Target, the flagellar assembly factor FliW from an Anaerolineales bacterium (possibly a single domain of it): MMTNPEPALSVELTEDSGSIEFPSGLIGLTEWKRFVLMRHPDGDPLCLLQSLEDTRLSFVLADPRQIIPDYQISLSQADLQALQLLDYNGRKDWLEEGILNPYCILSVQEEPFLVTANLLGPLLVNGKAGIGRQIILSNLGYETRYTLYPAEDLPVALRLSEEGKEQS

Starting design, a 74-residue minibinder: SSREEAREALAKVFSAMRALSRRMSSDPNSKKYFAIMVYLLSALKKFLTAINGGEDDEEVERIFEEAEELLARI

This is the structural model for those sequences.
Amino acid sequence: MMTNPEPALSVELTEDSGSIEFPSGLIGLTEWKRFVLMRHPDGDPLCLLQSLEDTRLSFVLADPRQIIPDYQISLSQADLQALQLLDYNGRKDWLEEGILNPYCILSVQEEPFLVTANLLGPLLVNGKAGIGRQIILSNLGYETRYTLYPAEDLPVALRLSEEGKEQS
Amino acid sequence: SSREEAREALAKVFSAMRALSRRMSSDPNSKKYFAIMVYLLSALKKFLTAINGGEDDEEVERIFEEAEELLARI
């Protein structure tokens, strides 16, 4: 028996970087601190945040700016310290320069079919430092369960893969 | 044999995601394609979790059948 049944599965997903630590964990999961981001070119712009501490714990992520183009992120002094950004001169520069990358957790409810995004509690990652932090964006009107796709039309949407047809 | 089926299902899921990603860049219905990609990746996550976590065979088979049905419609 070989312990190599996972190479095909693991080869399909590529680690985006080394491990990312969330020293305060995630909301509701404060003891889970070590993760990796995993991607596949065919799955862009989505990625997977995989726990290094529990193989069953993972989250589907997207950049919230894919959902709300003018998505606003404000950081407290504590946030800046935790993300190792205290010497930063301008808040928007860290996002534009790629120093800090935002992610929102996406969730699927199957019956009825519903896809939601947690825009209230994004994950922020300083990739160079290998550090992440989940924050709460109070007073900006963002929702924890922002609806991306309502419960209907899934079978119609799945027909878009036929090459002889134009899909809208 | 279930691992071979997993590899084939995985390849089909990524092929479907590739097609959706290409359509997103040229289609005003990009929100719909994005949501379908989220669904496919979530199904893949459940599948990988079930295999790695030792879920019972009935649950693993159900997840596999759901993924295959979705892929067949793409």

The site on FliW combined a largely hydrophobic surface, including L46, V60, L106, V108 and V115, with a loop running from H40 to L46 that carried the acidic D42 and D44. Helix 1 of the binder lay along this loop and reached the target's L9, E12 and L13. Helix 2 covered the hydrophobic surface, and helix 3 touched the target's L158. All structures and effects on binding described here were computed estimates, not measurements. Each round tested one or more binder mutations against the parent sequence, the best design up to that point.

In round 1, R18→W was predicted to reduce affinity for the target. R18, in helix 1, had packed against the target's D42 and formed a salt bridge with it. Tryptophan could not supply that charge, which may explain why the variant had no reliable binding mode.

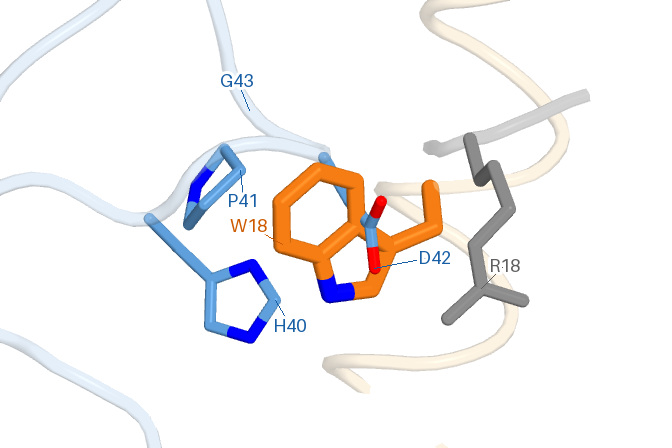
R18→W overlaid on the parent pose near target H40, P41, D42 and G43, with the old side chain gray, the new one orange and target residues blue. Throughout, dashed lines are the polar contacts of just the one model drawn; the discussion ignores those that don't recur across predictions.

As a result of I74→Q in round 2, predicted affinity was lost, and the binder could not be placed with confidence. This C-terminal residue had made no stable contact with FliW, so the contacts did not explain the result.

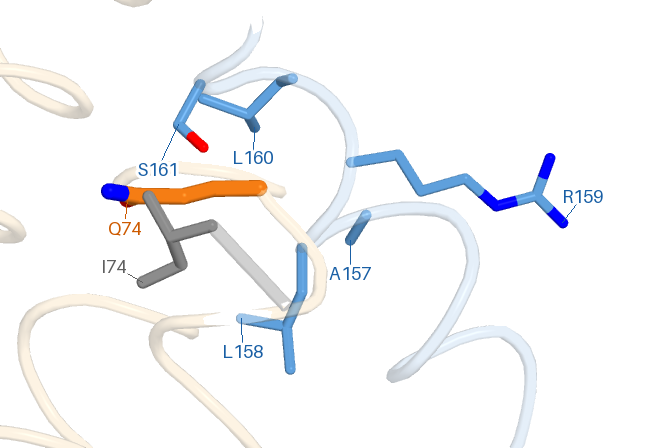
I74→Q overlaid on the parent pose near target residues A157 to S161.

The computed effect of F14→M in round 3 was unfavorable. F14, in helix 1, had rested against the target's E12, L13 and H40, whereas the variant found no dependable pose. A flexible methionine probably replaced the broad, rigid ring poorly.

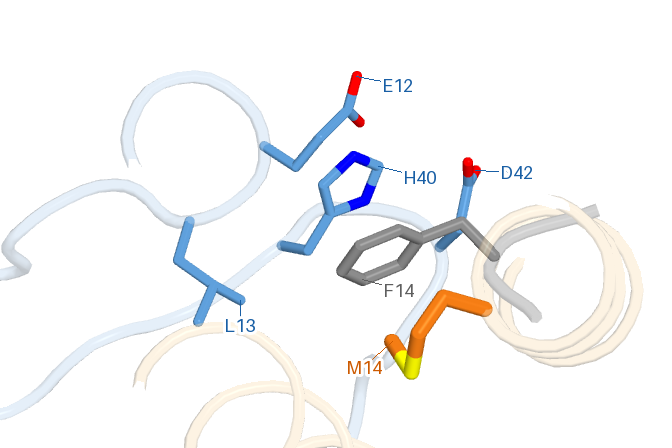
F14→M overlaid on the parent pose near target E12, L13, H40 and D42.

In round 4, the R18→Q variant was expected to bind more weakly than the parent sequence, and its placement was uncertain. Glutamine is polar but neutral, so this second substitution also pointed to the charge pairing with the target's D42.

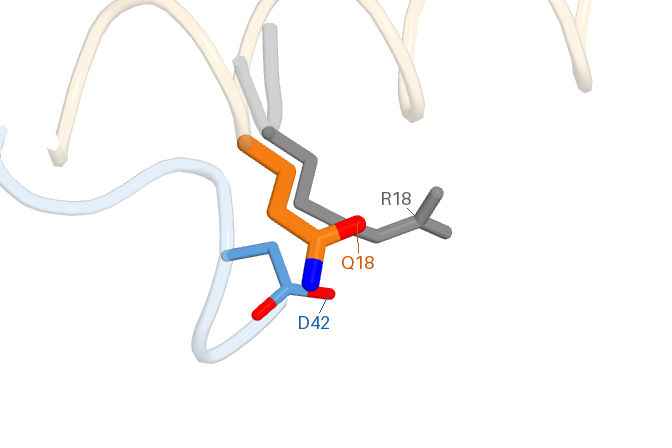
R18→Q beside target D42.

In round 5, L10→I was predicted to enhance affinity greatly. L10, in helix 1, had touched the target's L9 and E12, while isoleucine touched only E12. The binder shifted, bringing its M37 against the target's P45 and moving its F14 off E12. The β-branched side chain may have allowed a better overall seating, since it added no contact itself. The variant became the parent sequence.

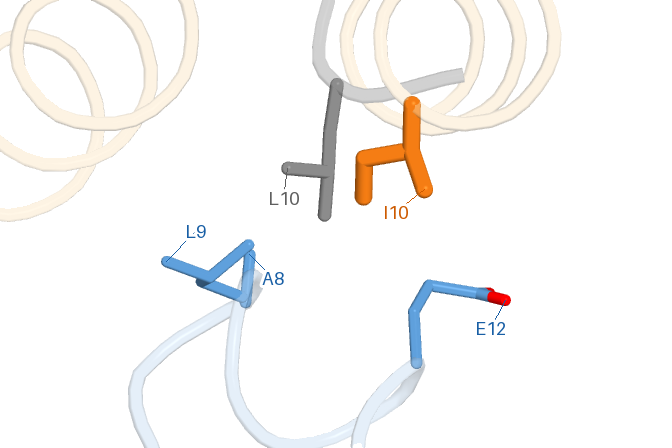
L10→I beside target A8, L9 and E12.

With L48→Y in round 6, much predicted affinity was lost. The binder's L48, in helix 2, had made a hydrophobic contact with the target's L9. Tyrosine, larger and more polar, perhaps fitted poorly there, and no convincing complex emerged.

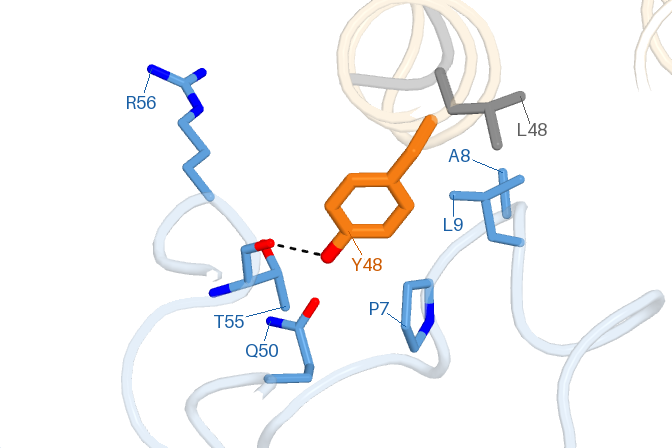
L48→Y among target P7, A8, L9, Q50, T55 and R56.

The modelled effect of M37→S in round 7 was strongly unfavorable, leaving the binding mode unresolved. M37, in helix 2, had lain against the target's P45. Serine was probably too short and polar to cover the proline ring, and it also favors helices less.

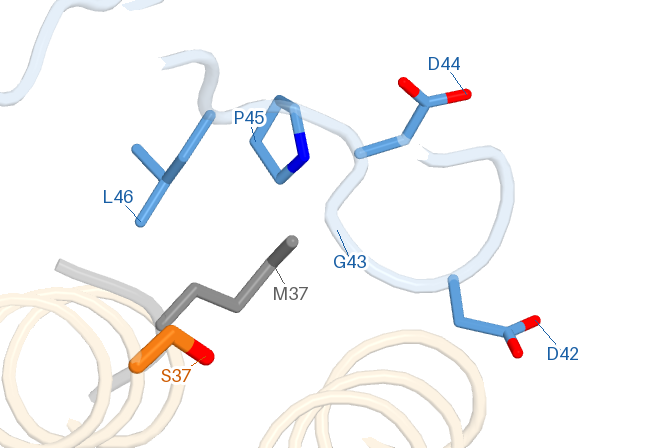
M37→S beside target residues D42 to L46.

In round 8, the M24→V/K32→W/Y39→L variant was expected to bind far more weakly. In the parent sequence, M24 of helix 1 had contacted the target's P45, while in helix 2, K32 had met Y149 and Y39 had covered V108, F113 and L158. The variant had no reliable pose, and the loss could not be assigned to any one mutation.

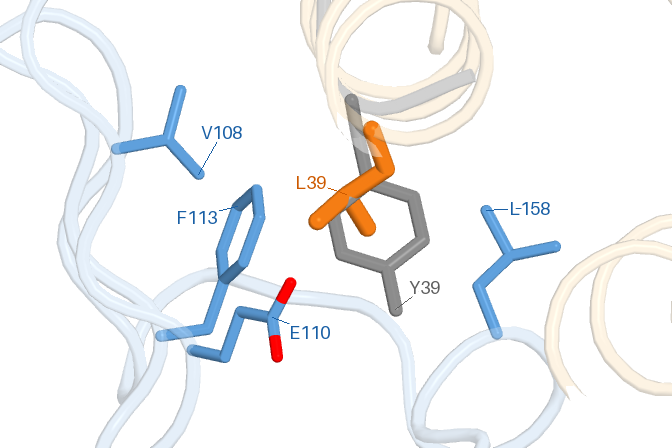
Y39→L beside target V108, E110, F113 and L158.

In round 9, F14→Y was predicted to enhance affinity. Tyrosine kept the ring's contacts, by then with the target's L13, H40, D42 and G43. Elsewhere, the binder's L41 gained the target's L48, and the binder's R73 left A157. Together with the methionine result, this suggested a preference for an aromatic ring. The hydroxyl may have suited the polar loop, although no new hydrogen bond appeared. The mutation was carried forward.

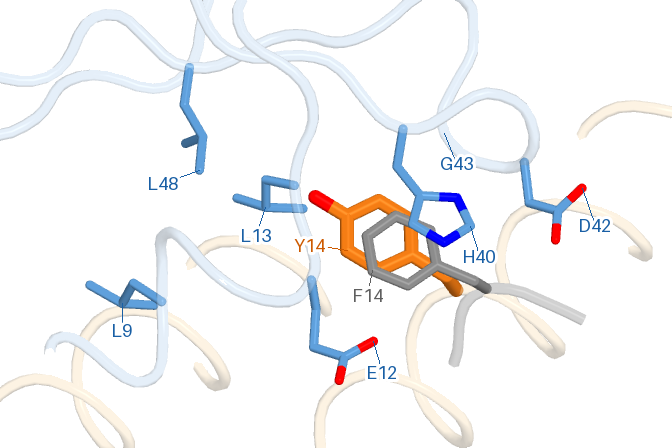
F14→Y among target L9, E12, L13, H40, D42, G43 and L48.

R18→Y in round 10 brought a large loss of predicted affinity and no trustworthy pose. Arginine had held the target's D42 through packing, a salt bridge and a hydrogen bond between backbones. Tyrosine, like tryptophan and glutamine, lacked the positive charge, the likeliest common cause.

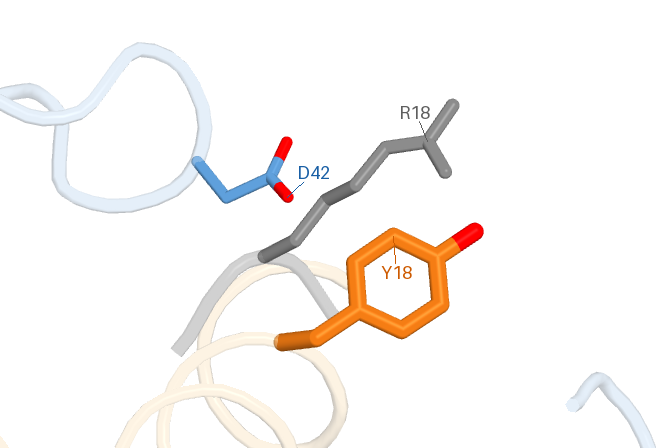
R18→Y overlaid on the parent pose beside target D42.

The computed effect of I51→F/G53→N/V60→F in round 11 was favorable. None of these binder positions, the first two in helix 2 and the third in helix 3, had contacted FliW steadily, and afterwards only N53 did, packing against the target's R56. The binder's E55 also formed a salt bridge with R56 and its E66 reached A157, while its K45 left the target's L48. Closer engagement of R56 was a plausible source of the gain, but no mutation was tested alone. All three entered the parent sequence.

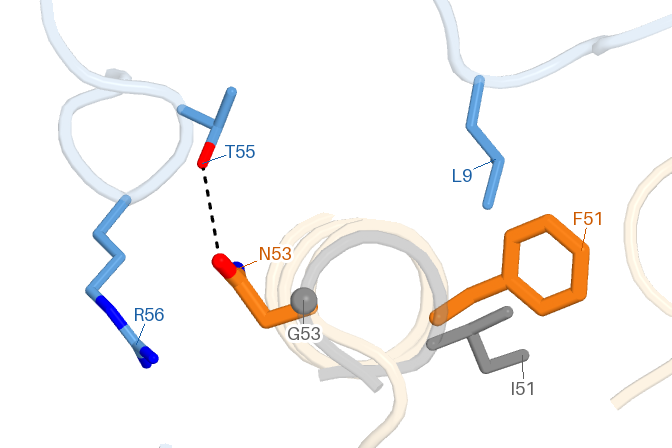
G53→N and I51→F near target L9, T55 and R56.

In round 12, the M17→L/M37→E/Y39→R variant was expected to bind much more weakly, and could not be positioned reliably. The binder's M17 had touched the target's G43 and L46, and M37 had touched P45. Y39 had packed against V108, E110, F113 and L158 and hydrogen-bonded to the L158 backbone. New charges beside largely nonpolar surfaces may have been costly, although the individual effects were not separable.

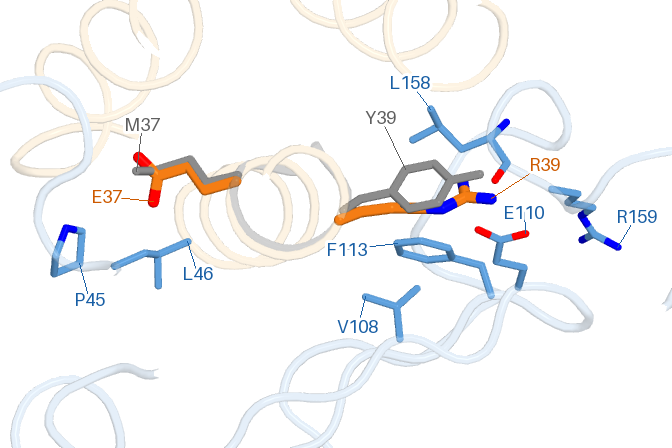
Y39→R and M37→E overlaid on the parent pose near target P45, L46, V108, E110, F113, L158 and R159.

In round 13, V38→A was predicted to reduce affinity sharply. V38, in helix 2, had sat against the target's L46, L106 and V115, which alanine only grazed, presumably leaving the hydrophobic center underfilled. The pose also moved: the binder's Y14 lost the target's D42 and G43, M17 traded G43 for H40 and D42, and S21 came against D42.

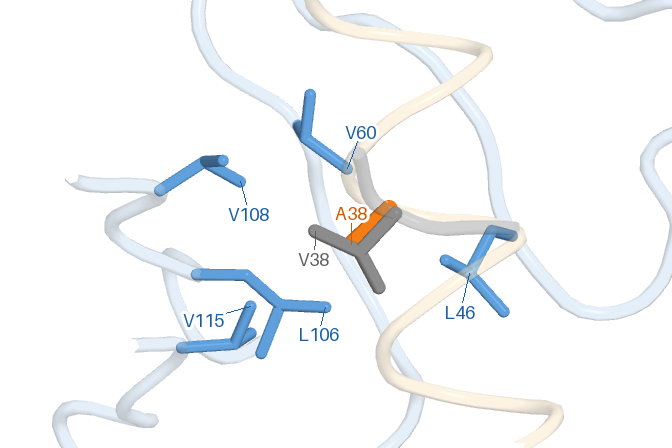
V38→A among target L46, V60, L106, V108 and V115.

As a result of Y39→F in round 14, predicted affinity fell steeply and the pose became uncertain. Phenylalanine retained the ring but lacked the hydroxyl, the probable partner of the target's L158 backbone. Aromatic packing alone therefore seemed insufficient.

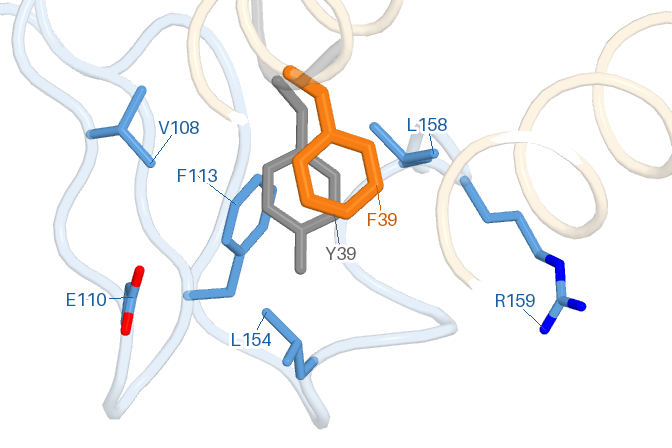
Y39→F among target V108, E110, F113, L154, L158 and R159.

The modelled effect of Y39→R alone, in round 15, was also strongly unfavorable, again without a dependable complex. Arginine can donate hydrogen bonds but probably could not reproduce the ring's fit against the target's V108 and F113. Position 39 appeared to need both ring and hydroxyl.

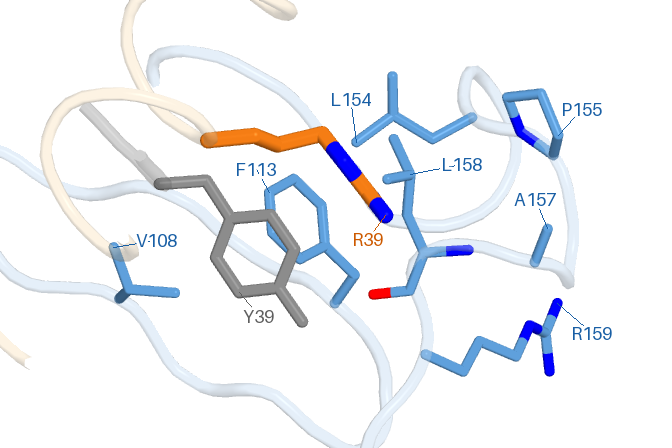
Y39→R overlaid on the parent pose near target V108, F113, L154, P155, A157, L158 and R159.

In round 16, the E65→R variant was expected to bind more tightly. Neither residue at this helix 3 position contacted FliW steadily. Elsewhere, the binder's K45 regained the target's L48, L70 met F113, and E66 left A157. Reversing the charge may have suited an acidic target, but direct contacts offered no explanation. The mutation was retained.

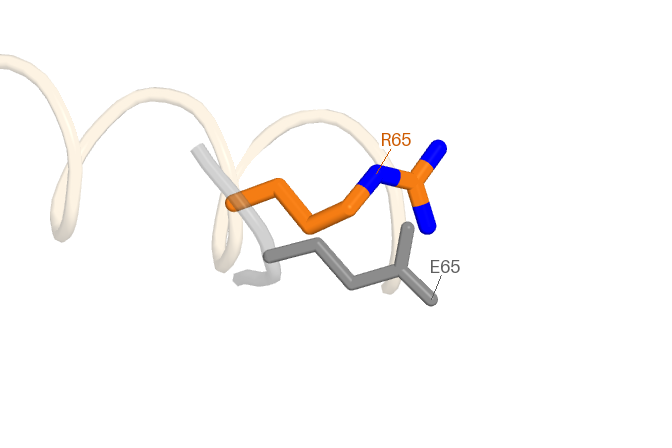
E65→R, with no target residue close enough to be drawn.

In round 17, V38→I was predicted to reduce affinity greatly, and no reliable pose was found. Valine had fitted against the target's L46, L106 and V115, and an extra carbon may have disturbed that fit. With the alanine result, this suggested a narrow size preference.

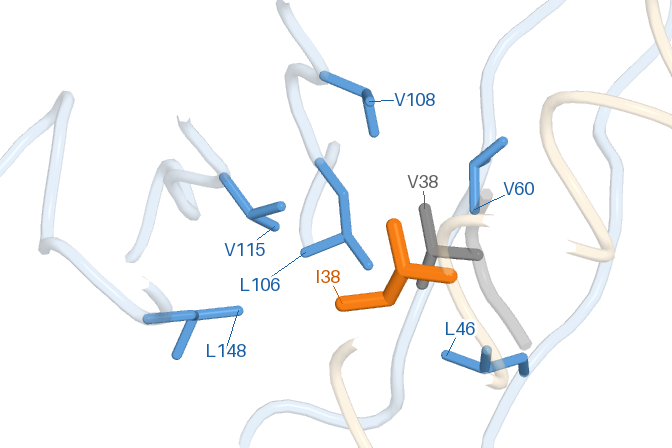
V38→I among target L46, V60, L106, V108, V115 and L148.

With V38→I/F47→I/E66→K in round 18, predicted affinity was lost, though less severely than with V38→I alone. Here I38 kept valine's contacts in a shifted pose, so isoleucine could be accommodated, and position 47 in helix 2 remained without a steady contact. E66 had lain near the like charge of the target's E110, whereas K66 packed against E110, hydrogen-bonded to its backbone and formed a salt bridge with E111. The binder's Y14 and M17 left the target's G43, and M17 also left L46, while M17, S21 and K31 gained H40, D42 and A151, respectively. Lysine may have offset part of the cost of I38, but its effect was not isolated, and the parent sequence was kept.

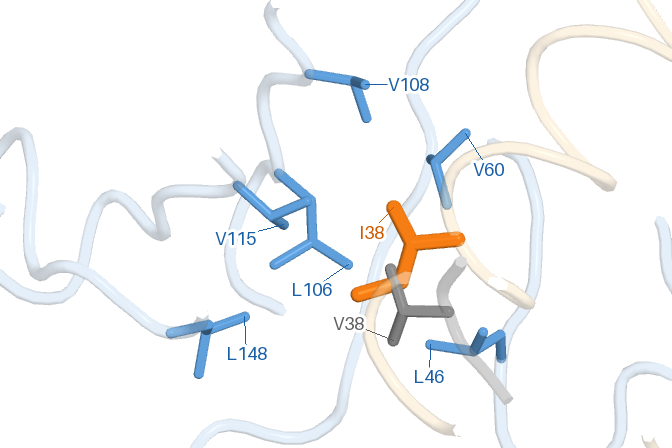
V38→I, as part of the triple mutant, among target L46, V60, L106, V108, V115 and L148.

The best design overall was that of round 16, carrying L10→I/F14→Y/I51→F/G53→N/V60→F/E65→R. It had a confidently modelled interface and was predicted to bind far better than the starting design.

Final sequence: SSREEAREAIAKVYSAMRALSRRMSSDPNSKKYFAIMVYLLSALKKFLTAFNNGEDDEEFERIFREAEELLARI

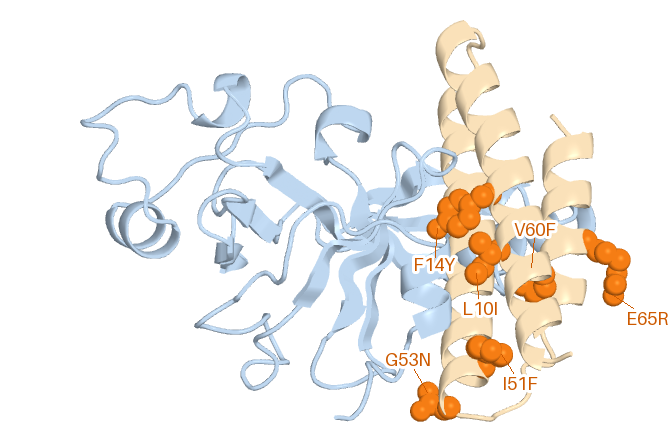
The final complex, with the target pale blue, the binder pale orange and side chains that differ from the start shown as orange spheres.

The predictions favored a binder whose helix 2 covered the hydrophobic surface of FliW with closely fitted side chains. These included valine at position 38 against the target's L46, L106 and V115, leucine at 48 against L9, and methionine rather than serine at 37, although its contact with P45 did not persist. Position 39 favored tyrosine, whose ring lay on V108 and F113 and which, in the final model, hydrogen-bonded to E110. The binder's F34, L41 and K45 also contacted this surface extensively but were never varied.

On helix 1, the predictions favored isoleucine at 10 beside the target's E12, an aromatic residue at 14 against L13 and H40, preferably tyrosine, and a positive charge at 18 to pair with D42. At the periphery, they supported arginine at 65 and, as a set, F51, N53 and F60, with N53 meeting the target's T55 and R56. They argued against neutralizing position 18, shrinking or enlarging 38, placing tyrosine at 48 or glutamine at 74, and removing either the ring or the hydroxyl at 39.